# Designing an antibody Fv against arthropod transmembrane and TPR repeat-containing protein 2

Target sequence: MHKQPPPLCFHQSLTLPSFSITAYGNLANILSSQGKKEEAEWAYKKALSYRSNMADVHYNLGILFQEQKRYHEALQEYKLAIQFRPRMASE

Starting Fv, numbered sequentially along each chain: VH: EVQLVESGGGLIQPGGSLRLSCAASGLIISDYSMSWVRQAPGKGLEWVSVLSSDGDTYYAGSVKGRFTISRDNSKNTLYLQMNSLRAEDTAVYYCARMGFSSYGHVWGQGTTVTVSS VL: DIQMTQSPSSLSASVGDRVTITCRASQSIFHFLNWYQQKPGKAPKLLIYAANKLQSGVPSRFSGSGSGTDFTLTISSLQPEDFATYYCQQYDYPPYTTFGPGTKVDIK

Predicted structure:
Amino acid sequence: MHKQPPPLCFHQSLTLPSFSITAYGNLANILSSQGKKEEAEWAYKKALSYRSNMADVHYNLGILFQEQKRYHEALQEYKLAIQFRPRMASE
Amino acid sequence: EVQLVESGGGLIQPGGSLRLSCAASGLIISDYSMSWVRQAPGKGLEWVSVLSSDGDTYYAGSVKGRFTISRDNSKNTLYLQMNSLRAEDTAVYYCARMGFSSYGHVWGQGTTVTVSS
Amino acid sequence: DIQMTQSPSSLSASVGDRVTITCRASQSIFHFLNWYQQKPGKAPKLLIYAANKLQSGVPSRFSGSGSGTDFTLTISSLQPEDFATYYCQQYDYPPYTTFGPGTKVDIK
């Protein structure tokens, strides 16, 4: 059984960044839980290529680096996680 | 210091077999994705195979079914078993960690395989 | 498969020249591109990762730019030790990777 793909422009409109962010973020978490650290790193960075200011993704990437004793890289990601953490405007 | 040292290259007739070895020091190969990359004389770099840290194997279409990547964790050594060799397999074969991370890229110096009748 | 092309295939330049090499992917690879330098008889050496990030120990005359499908390696002032072949490599489809065909830089 085979079907024609949807029209490209309509498909792109429905599947663009928010779906990809969720998909790659979820993939990265699964890969990390499986111990596939390099693949998880790629998937986190792929999600960040769609939106660079996701605090949770930077935090998880920091944990991943820390588990590998890559402390300088972990620190940089934790700083970004803090920088991008959601805040009320009144702080 | 991290080092990768390839061995097992040589001259072989078409249809023959060779096993390449890559001995690693300063790096535990089972922790990383490890690759074989080859370069035919006067040509560019061609990815051949990768063994992921969890044991999954992947191959370029040109070698699939003929080459097998494996490792021996007790010897910290990566292998490439090459069967049904062809003239177009003639190349320098590099062992590399060049995975999906910007961290820790390392290449061996290569071992030469020549397939000629 | 993601196809990679490079331009030019070869060039000759003088010490001190600004050299620009381009790499093109058949589909967007975002910033997942490396640049390597290879001298005759030696293994490739990583110069640039993530399209524009300089690898530790690499001279600052090397820089990378671009994203998506079009990428550039620039050597701001060519030195005698820079004649080599340069390869781009995409890693946007793990575990698979593809190298460009290479650009040979000769000294005039």
């Amino acid at each position: 059984m085979h079907k024609q793909p949807p029209p490209l422009c309509f498909h792109q409109s429905l599947t663009l960044p928010s779906f990809s962010i969720t998909a790659y973020g979820n993939l990265a978490n699964i890969l990390s839980s499986q111990g596939k650290k390099e693949e998880a790193e790629w998937a986190y960075k792929k999600a960040l290529s769609y939106r660079s200011n996701m605090a949770d993704v930077h935090y998880n990437l920091g944990i991943l680096f820390q588990e590998q004793k890559r402390y300088h890289e972990a620190l940089q990601e934790y700083k970004l996680a803090i920088q991008f953490r959601p805040r009320m405007a009144s702080e | 210091e991290v080092q990768l040292v390839e061995s097992g290259g040589g001259l072989i007739q078409p249809g023959g077999s060779l096993r390449l070895s890559c001995a690693a020091s300063g790096l535990i190969i089972s922790d990383y994705s490890m690759s074989w990359v080859r370069q035919a004389p006067g040509k560019g770099l061609e990815w051949v195979s990768v063994l992921s840290s969890d044991g999954d194997t992947y191959y370029a279409g040109s070698v699939k079914g003929r080459f097998t990547i494996s490792r021996d964790n007790s010897k910290n050594t990566l292998y490439l078993q090459m069967n049904s060799l062809r003239a177009e397999d003639t190349a320098v074969y590099y062992c590399a960690r060049m995975g999906f991370s910007s961290y820790g890229h390392v290449w061996g110096q290569g071992t030469t395989v020549t397939v000629s009748s | 498969d993601i196809q990679m092309t490079q331009s030019p295939s070869s060039l000759s330049a003088s010490v001190g020249d600004r050299v620009t090499i381009t790499c093109r992917a058949s589909q967007s690879i975002f910033h997942f591109l490396n640049w390597y330098q290879q001298k005759p008889g030696k293994a490739p050496k990583l110069l640039i990762y993530a399209a524009n990030k300089l690898q530790s120990g690499v001279p600052s005359r090397f820089s990378g730019s671009g994203s998506g499908t079009d990428f550039t390696l620039t050597i701001s002032s060519l030195q005698p030790e820079d004649f080599a072949t340069y390869y781009c490599q995409q890693y946007d489809y793990p575990p698979y990777t593809t190298f460009g065909p290479g650009t040979k830089v000769d000294i005039k």

All structures and outcomes here are computed predictions, not laboratory measurements.

## Step 1: VH S102I

Problem: VH Ser102, in CDR-H3, grazes target Glu41, Lys45 and Glu73. How does isoleucine fare here?

Solution: It ranks far worse than the parent sequence, the best design so far, and yields no reliable pose. A branched hydrocarbon probably suits these charged neighbors poorly.

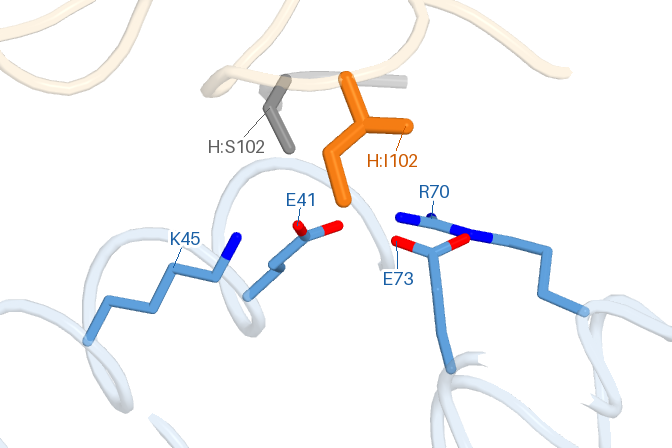
VH S102I (old side chain gray, new orange) is overlaid on the parent pose near target Glu41, Lys45, Arg70 and Glu73 (blue). Dashes in these pictures mark polar contacts in a single prediction; the text counts only contacts that most of the models share.

## Step 2: VL P94G

Problem: VL Pro94, in CDR-L3, rests against target Trp42. What does glycine do?

Solution: The mutation is predicted to weaken binding, and the docking becomes uncertain. Proline's ring may both cover the tryptophan and stiffen the loop; glycine does neither.

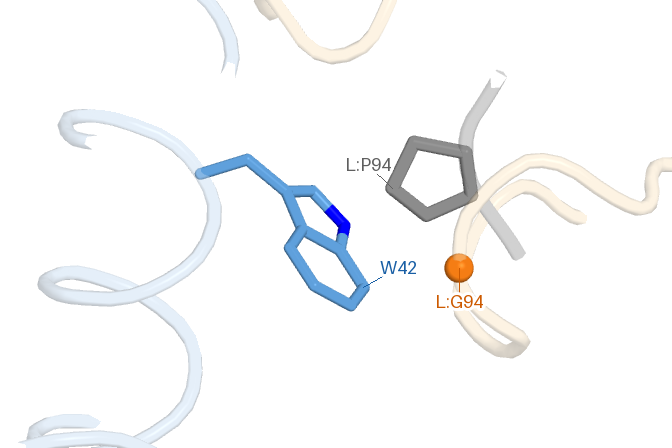
VL P94G is shown with target Trp42.

## Step 3: VH S102R

Problem: What if arginine replaces VH Ser102, at the edge of target Glu41, Lys45 and Glu73?

Solution: This variant ranks worse, with no dependable placement. Arginine could pair with the glutamates, but repulsion from Lys45 may outweigh that.

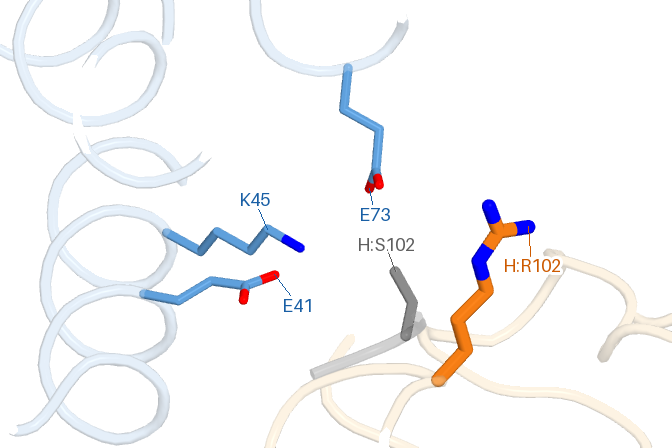
VH S102R appears beside target Glu41, Lys45 and Glu73.

## Step 4: VH S53R

Problem: VH Ser53, in CDR-H2, brushes target Gly35 and Lys36. What happens with arginine?

Solution: Predicted binding is much weaker, and no clear pose emerges. A long, positive side chain may be crowded here or repelled by Lys36.

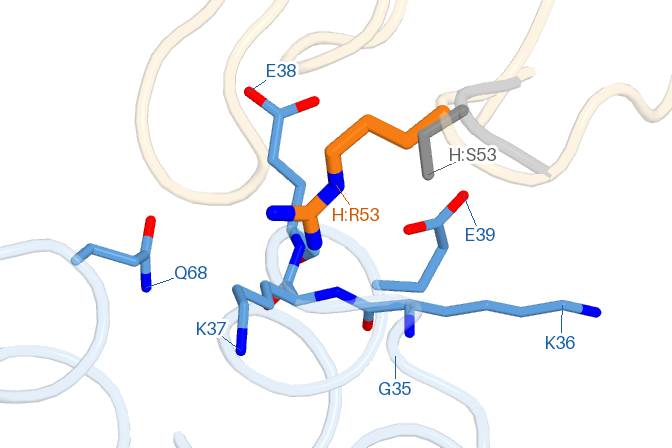
VH S53R is overlaid on the parent pose near target Gly35, Lys36 and Glu38.

## Step 5: VH D54K

Problem: VH Asp54 lies against target Lys36 and forms a salt bridge with it. What does reversing the charge do?

Solution: The design ranks far worse and cannot be placed with confidence. Setting one lysine against another is the likely cause.

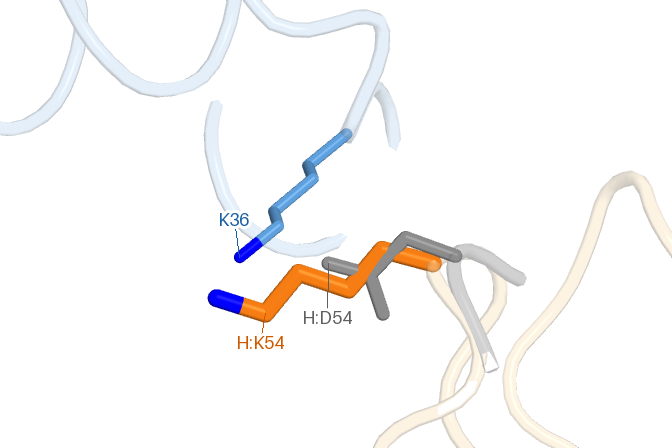
VH D54K is superimposed on the parent pose beside target Lys36.

## Step 6: VL F32L

Problem: VL Phe32, in CDR-L1, nestles against target Trp42, Lys45 and Lys46. How does leucine compare?

Solution: Leucine is predicted to weaken binding greatly, leaving the pose unresolved. A flat aromatic ring probably covers the tryptophan and the lysine stems in a way leucine cannot.

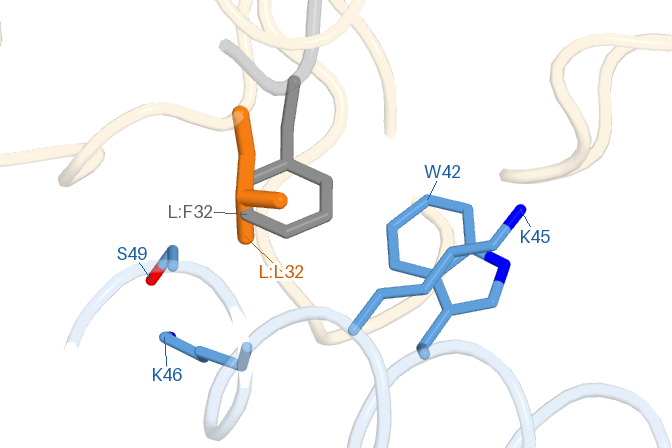
VL F32L is shown among target Trp42, Lys45, Lys46 and Ser49.

## Step 7: VL P94I

Problem: What if isoleucine takes the place of VL Pro94 against target Trp42?

Solution: It ranks worse, without a trustworthy pose. Since glycine also falls short, proline's shape and backbone constraint seem to matter more than hydrophobic bulk.

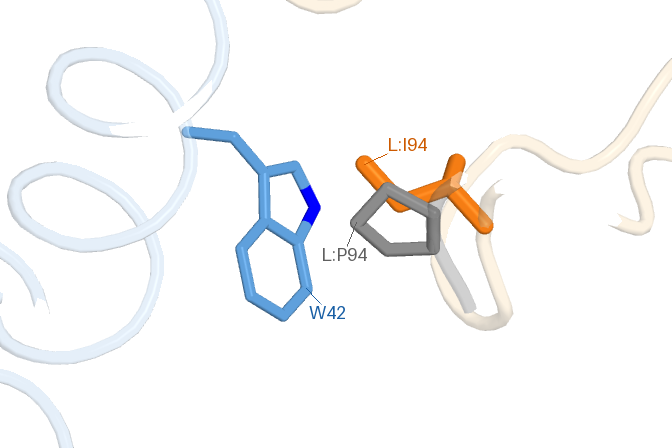
VL P94I is overlaid on the parent pose beside target Trp42.

## Step 8: VH S52R and VL P94L

Problem: VH Ser52 skims target Glu39, while VL Pro94 meets target Trp42. How do arginine and leucine, respectively, fare together?

Solution: The pair ranks far worse, and its docking is uncertain. Losing proline fits the earlier results, but arginine's share cannot be separated out.

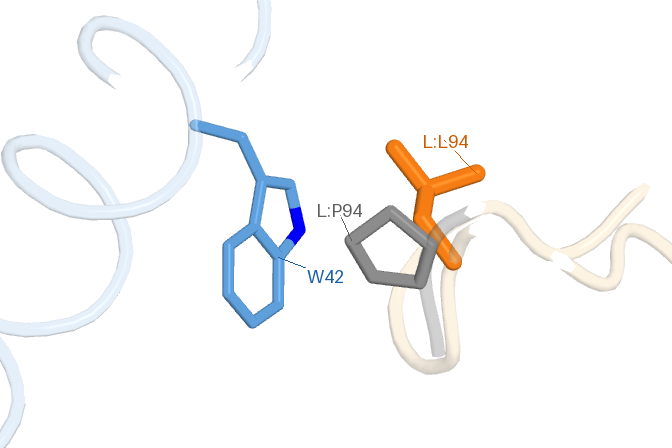
VL P94L is superimposed on the parent pose near target Trp42.

## Step 9: VH S102E

Problem: VH Ser102 makes only glancing contact with target Glu41, Lys45 and Glu73. What does glutamate do?

Solution: The mutation is predicted to strengthen binding and enters the parent sequence. Glu102 lies along target Lys45 and forms a salt bridge with it. Together with the isoleucine and arginine results, this suggests that the site favors negative charge despite the nearby glutamates.

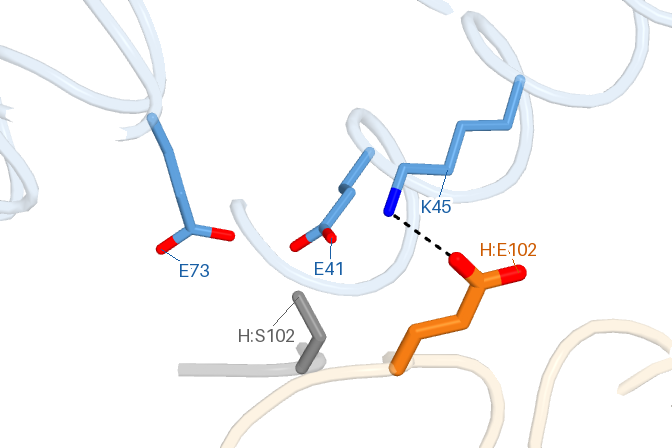
VH S102E is shown with target Glu41, Lys45 and Glu73.

## Step 10: VH S52T and VH D54S

Problem: VH Ser52 grazes target Glu39, and VH Asp54 is salt-bridged to target Lys36. What follows from threonine at 52 and serine at 54?

Solution: The design ranks better, and both mutations are carried forward. Thr52 still only brushes Glu39, while Ser54 stays against Lys36 without the salt bridge. VH Tyr103 gains a hydrogen bond to target Arg70, and VL Phe32 reaches target Ser49. Neither mutation can be credited alone, but the bridge appears dispensable, so D54K probably suffered from its added positive charge.

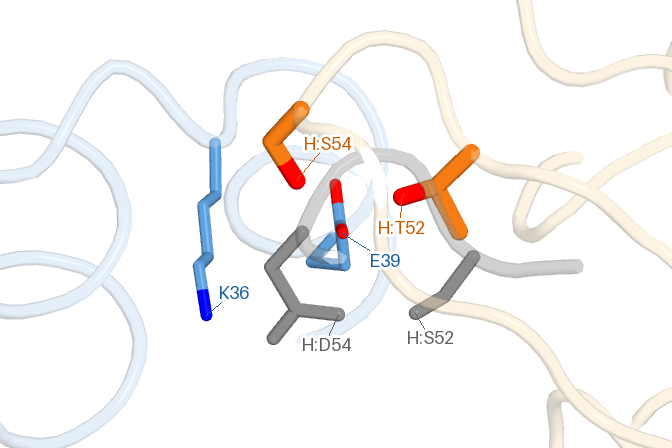
VH S52T and D54S appear with target Lys36 and Glu39.

## Step 11: VH S33A

Problem: VH Ser33, in CDR-H1, hydrogen-bonds to target Glu38 through both backbone and side chain. What happens when alanine removes the hydroxyl?

Solution: Predicted binding strengthens, and this becomes the parent sequence. Ala33 keeps the backbone bond and rests against Glu38. VH Ser53 now bonds to Glu38 through backbone and side chain, and the backbone of VH Asp31 bonds to target Lys37, although VH Tyr103 loses its bond to target Arg70. Alanine may let Glu38 settle among better partners.

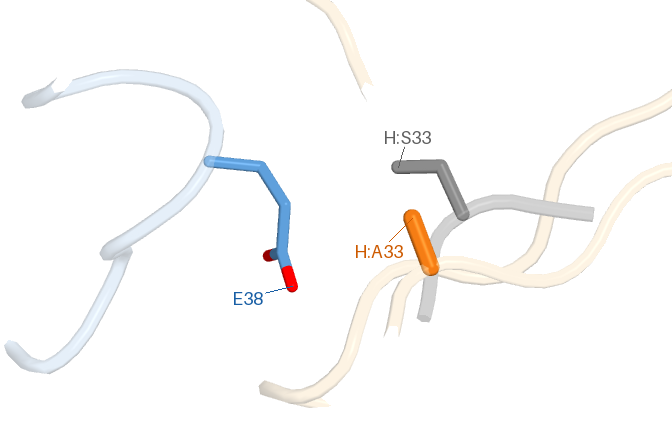
VH S33A is shown beside target Glu38.

## Step 12: VL F32Q

Problem: VL Phe32 now covers target Trp42, Lys45, Lys46 and Ser49. How does glutamine compare?

Solution: It ranks worse than the parent sequence. Gln32 only skims Trp42 and Lys46, and VH Ser54 loses its contact with target Lys36. As with leucine, the broad aromatic face seems to be what is missing.

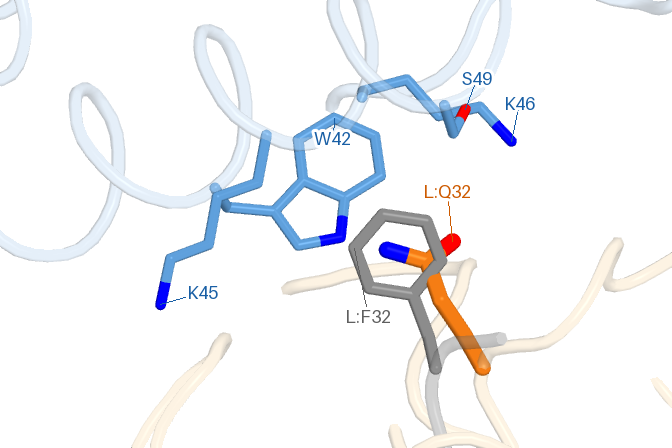
VL F32Q appears among target Trp42, Lys45, Lys46 and Ser49.

## Step 13: VL D92M

Problem: VL Asp92, in CDR-L3, forms a salt bridge with target Lys46. What does methionine do here?

Solution: It is predicted to weaken binding sharply, and no reliable pose remains. Methionine is neutral, so Lys46 presumably loses an important charge partner.

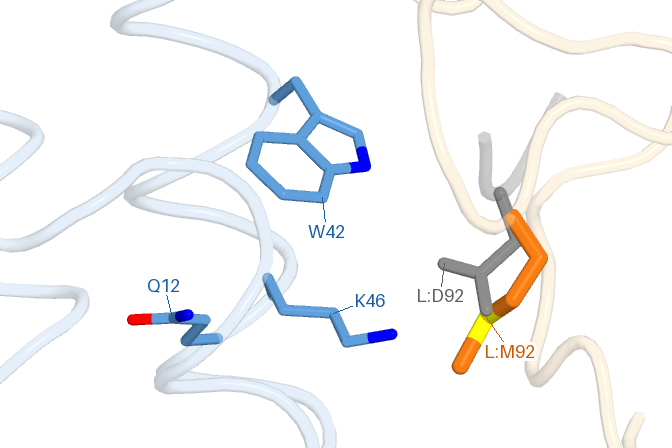
VL D92M is shown with target Gln12, Trp42 and Lys46.

## Step 14: VH F100L and VL S28H

Problem: VH Phe100 presses against target Glu38, Glu39 and Trp42, while VL Ser28 grazes target Gln12. How do leucine and histidine, respectively, fare?

Solution: Together they rank far worse. The pose shifts: Leu100 meets target Glu41 and Trp42 and bonds to Lys45 through its backbone, while His28 finds no stable partner. CDR-H3 gains contacts with target His72 and Glu73, but VL Phe32, Tyr91 and Tyr93 lose theirs with target Ser49, Trp42 and Pro7, respectively. Phe100 may hold the pose in register, though neither mutation is tested alone.

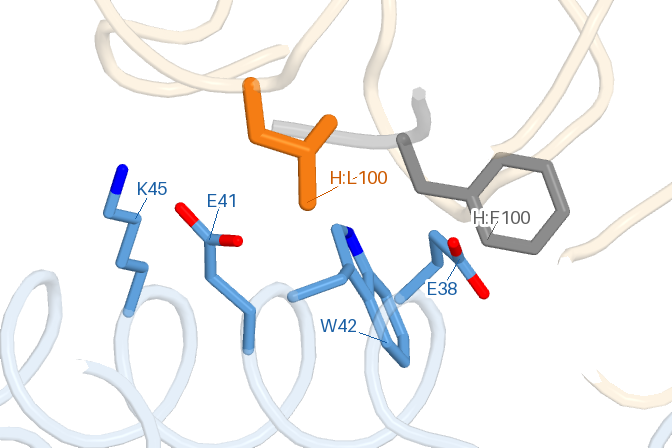
VH F100L is shown near target Glu38, Glu41, Trp42 and Lys45, with the parent overlaid on the new pose.

## Step 15: VH S54Y and VH D56K

Problem: VH Ser54 touches target Lys36, and VH Asp56 forms a salt bridge with that lysine while lying near target Glu39. What do tyrosine at 54 and lysine at 56 do?

Solution: The combination is predicted to weaken binding. Tyr54 lies against Lys36 and Glu39 and hydrogen-bonds to the latter, but Lys56 makes no lasting contact. VH Ser101 gains contact with target Trp42 as VL Phe32 loses it, and VH Tyr58 and Lys64 leave target Pro5 and His2. Losing the remaining bridge to Lys36 may contribute, but the two effects cannot be separated.

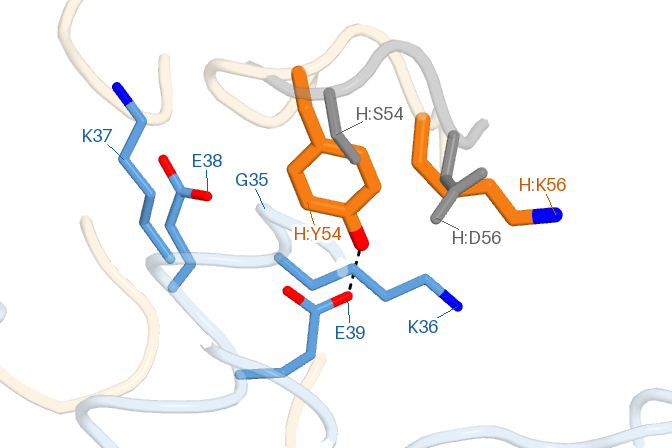
VH S54Y and D56K appear beside target Gly35 through Glu39.

## Step 16: VH A33H and VL D92W

Problem: VH Ala33 sits against target Glu38 and bonds to it through the backbone, while VL Asp92 pairs with target Lys46. What happens with histidine and tryptophan, respectively?

Solution: The variant ranks far worse, with no dependable docking. As in D92M, the salt bridge is removed, which could suffice; histidine may also crowd Glu38.

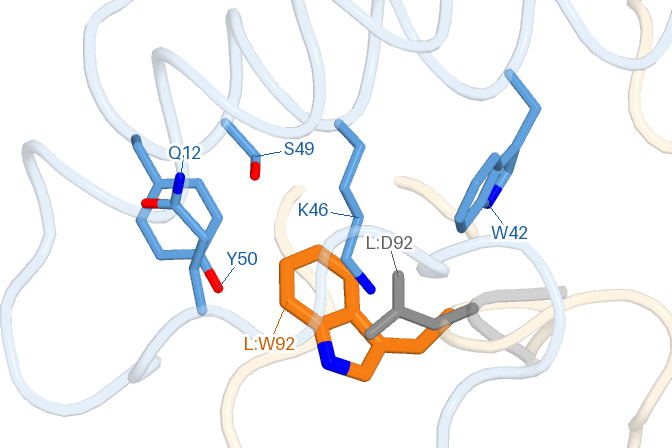
VL D92W is shown near target Trp42, Lys46, Ser49 and Tyr50.

## Step 17: VH D56E

Problem: VH Asp56 pairs with target Lys36, close to the like charge of target Glu39. What does the longer glutamate do?

Solution: Binding is predicted to weaken greatly. Glu56 merely brushes Lys36 and Glu39, VH Lys64 leaves target His2, and VL Tyr93 leaves target Pro7 and Cys9. The charge is unchanged, so the salt bridge probably depends on aspartate's shorter reach.

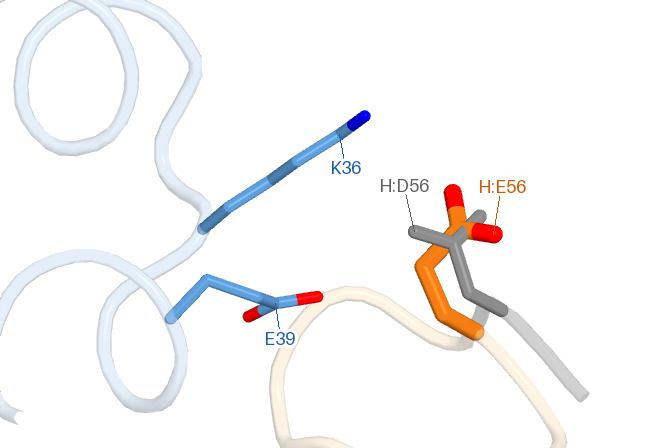
VH D56E is shown with target Lys36 and Glu39.

## The final design

The best design, from step 11, carries VH S33A, S52T, D54S and S102E. It ranks far better than the start, and its interface is predicted with confidence.

Final sequence: VH: EVQLVESGGGLIQPGGSLRLSCAASGLIISDYAMSWVRQAPGKGLEWVSVLTSSGDTYYAGSVKGRFTISRDNSKNTLYLQMNSLRAEDTAVYYCARMGFSEYGHVWGQGTTVTVSS VL: DIQMTQSPSSLSASVGDRVTITCRASQSIFHFLNWYQQKPGKAPKLLIYAANKLQSGVPSRFSGSGSGTDFTLTISSLQPEDFATYYCQQYDYPPYTTFGPGTKVDIK

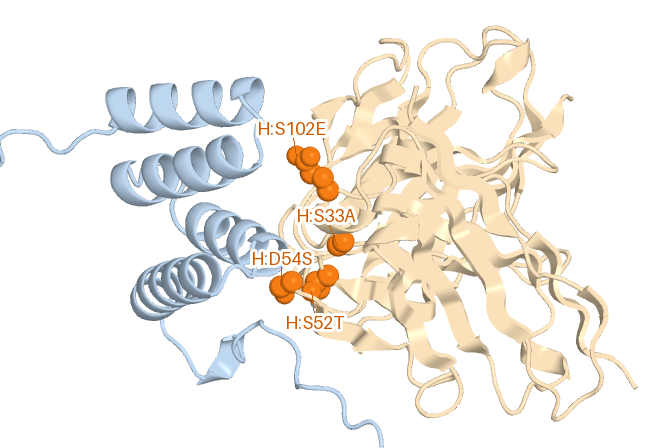
The final complex shows the target in pale blue, the Fv in pale orange and the mutated side chains as orange spheres.

## What this target wants

The predictions favor ring-shaped side chains around target Trp42: phenylalanine at VL 32, proline at VL 94 and, less certainly, phenylalanine at VH 100.

They also favor well-placed acids opposite the target's basic residues: VL Asp92 for Lys46, VH Asp56 for Lys36, and VH Glu102 for Lys45 and, in the final model, Arg70. Near target Lys36 through Glu39, small neutral residues appear to suit VH 33 and 52 to 54, with Ala33 and Ser53 hydrogen-bonding to Glu38.

The predictions argue against positive charge at VH 53, 54 and 102, hydrophobic replacements at VH 102 and VL 92, and giving up the rings at VL 32 and 94. Even the conservative VH D56E ranks far worse, so reach seems to matter as well as charge.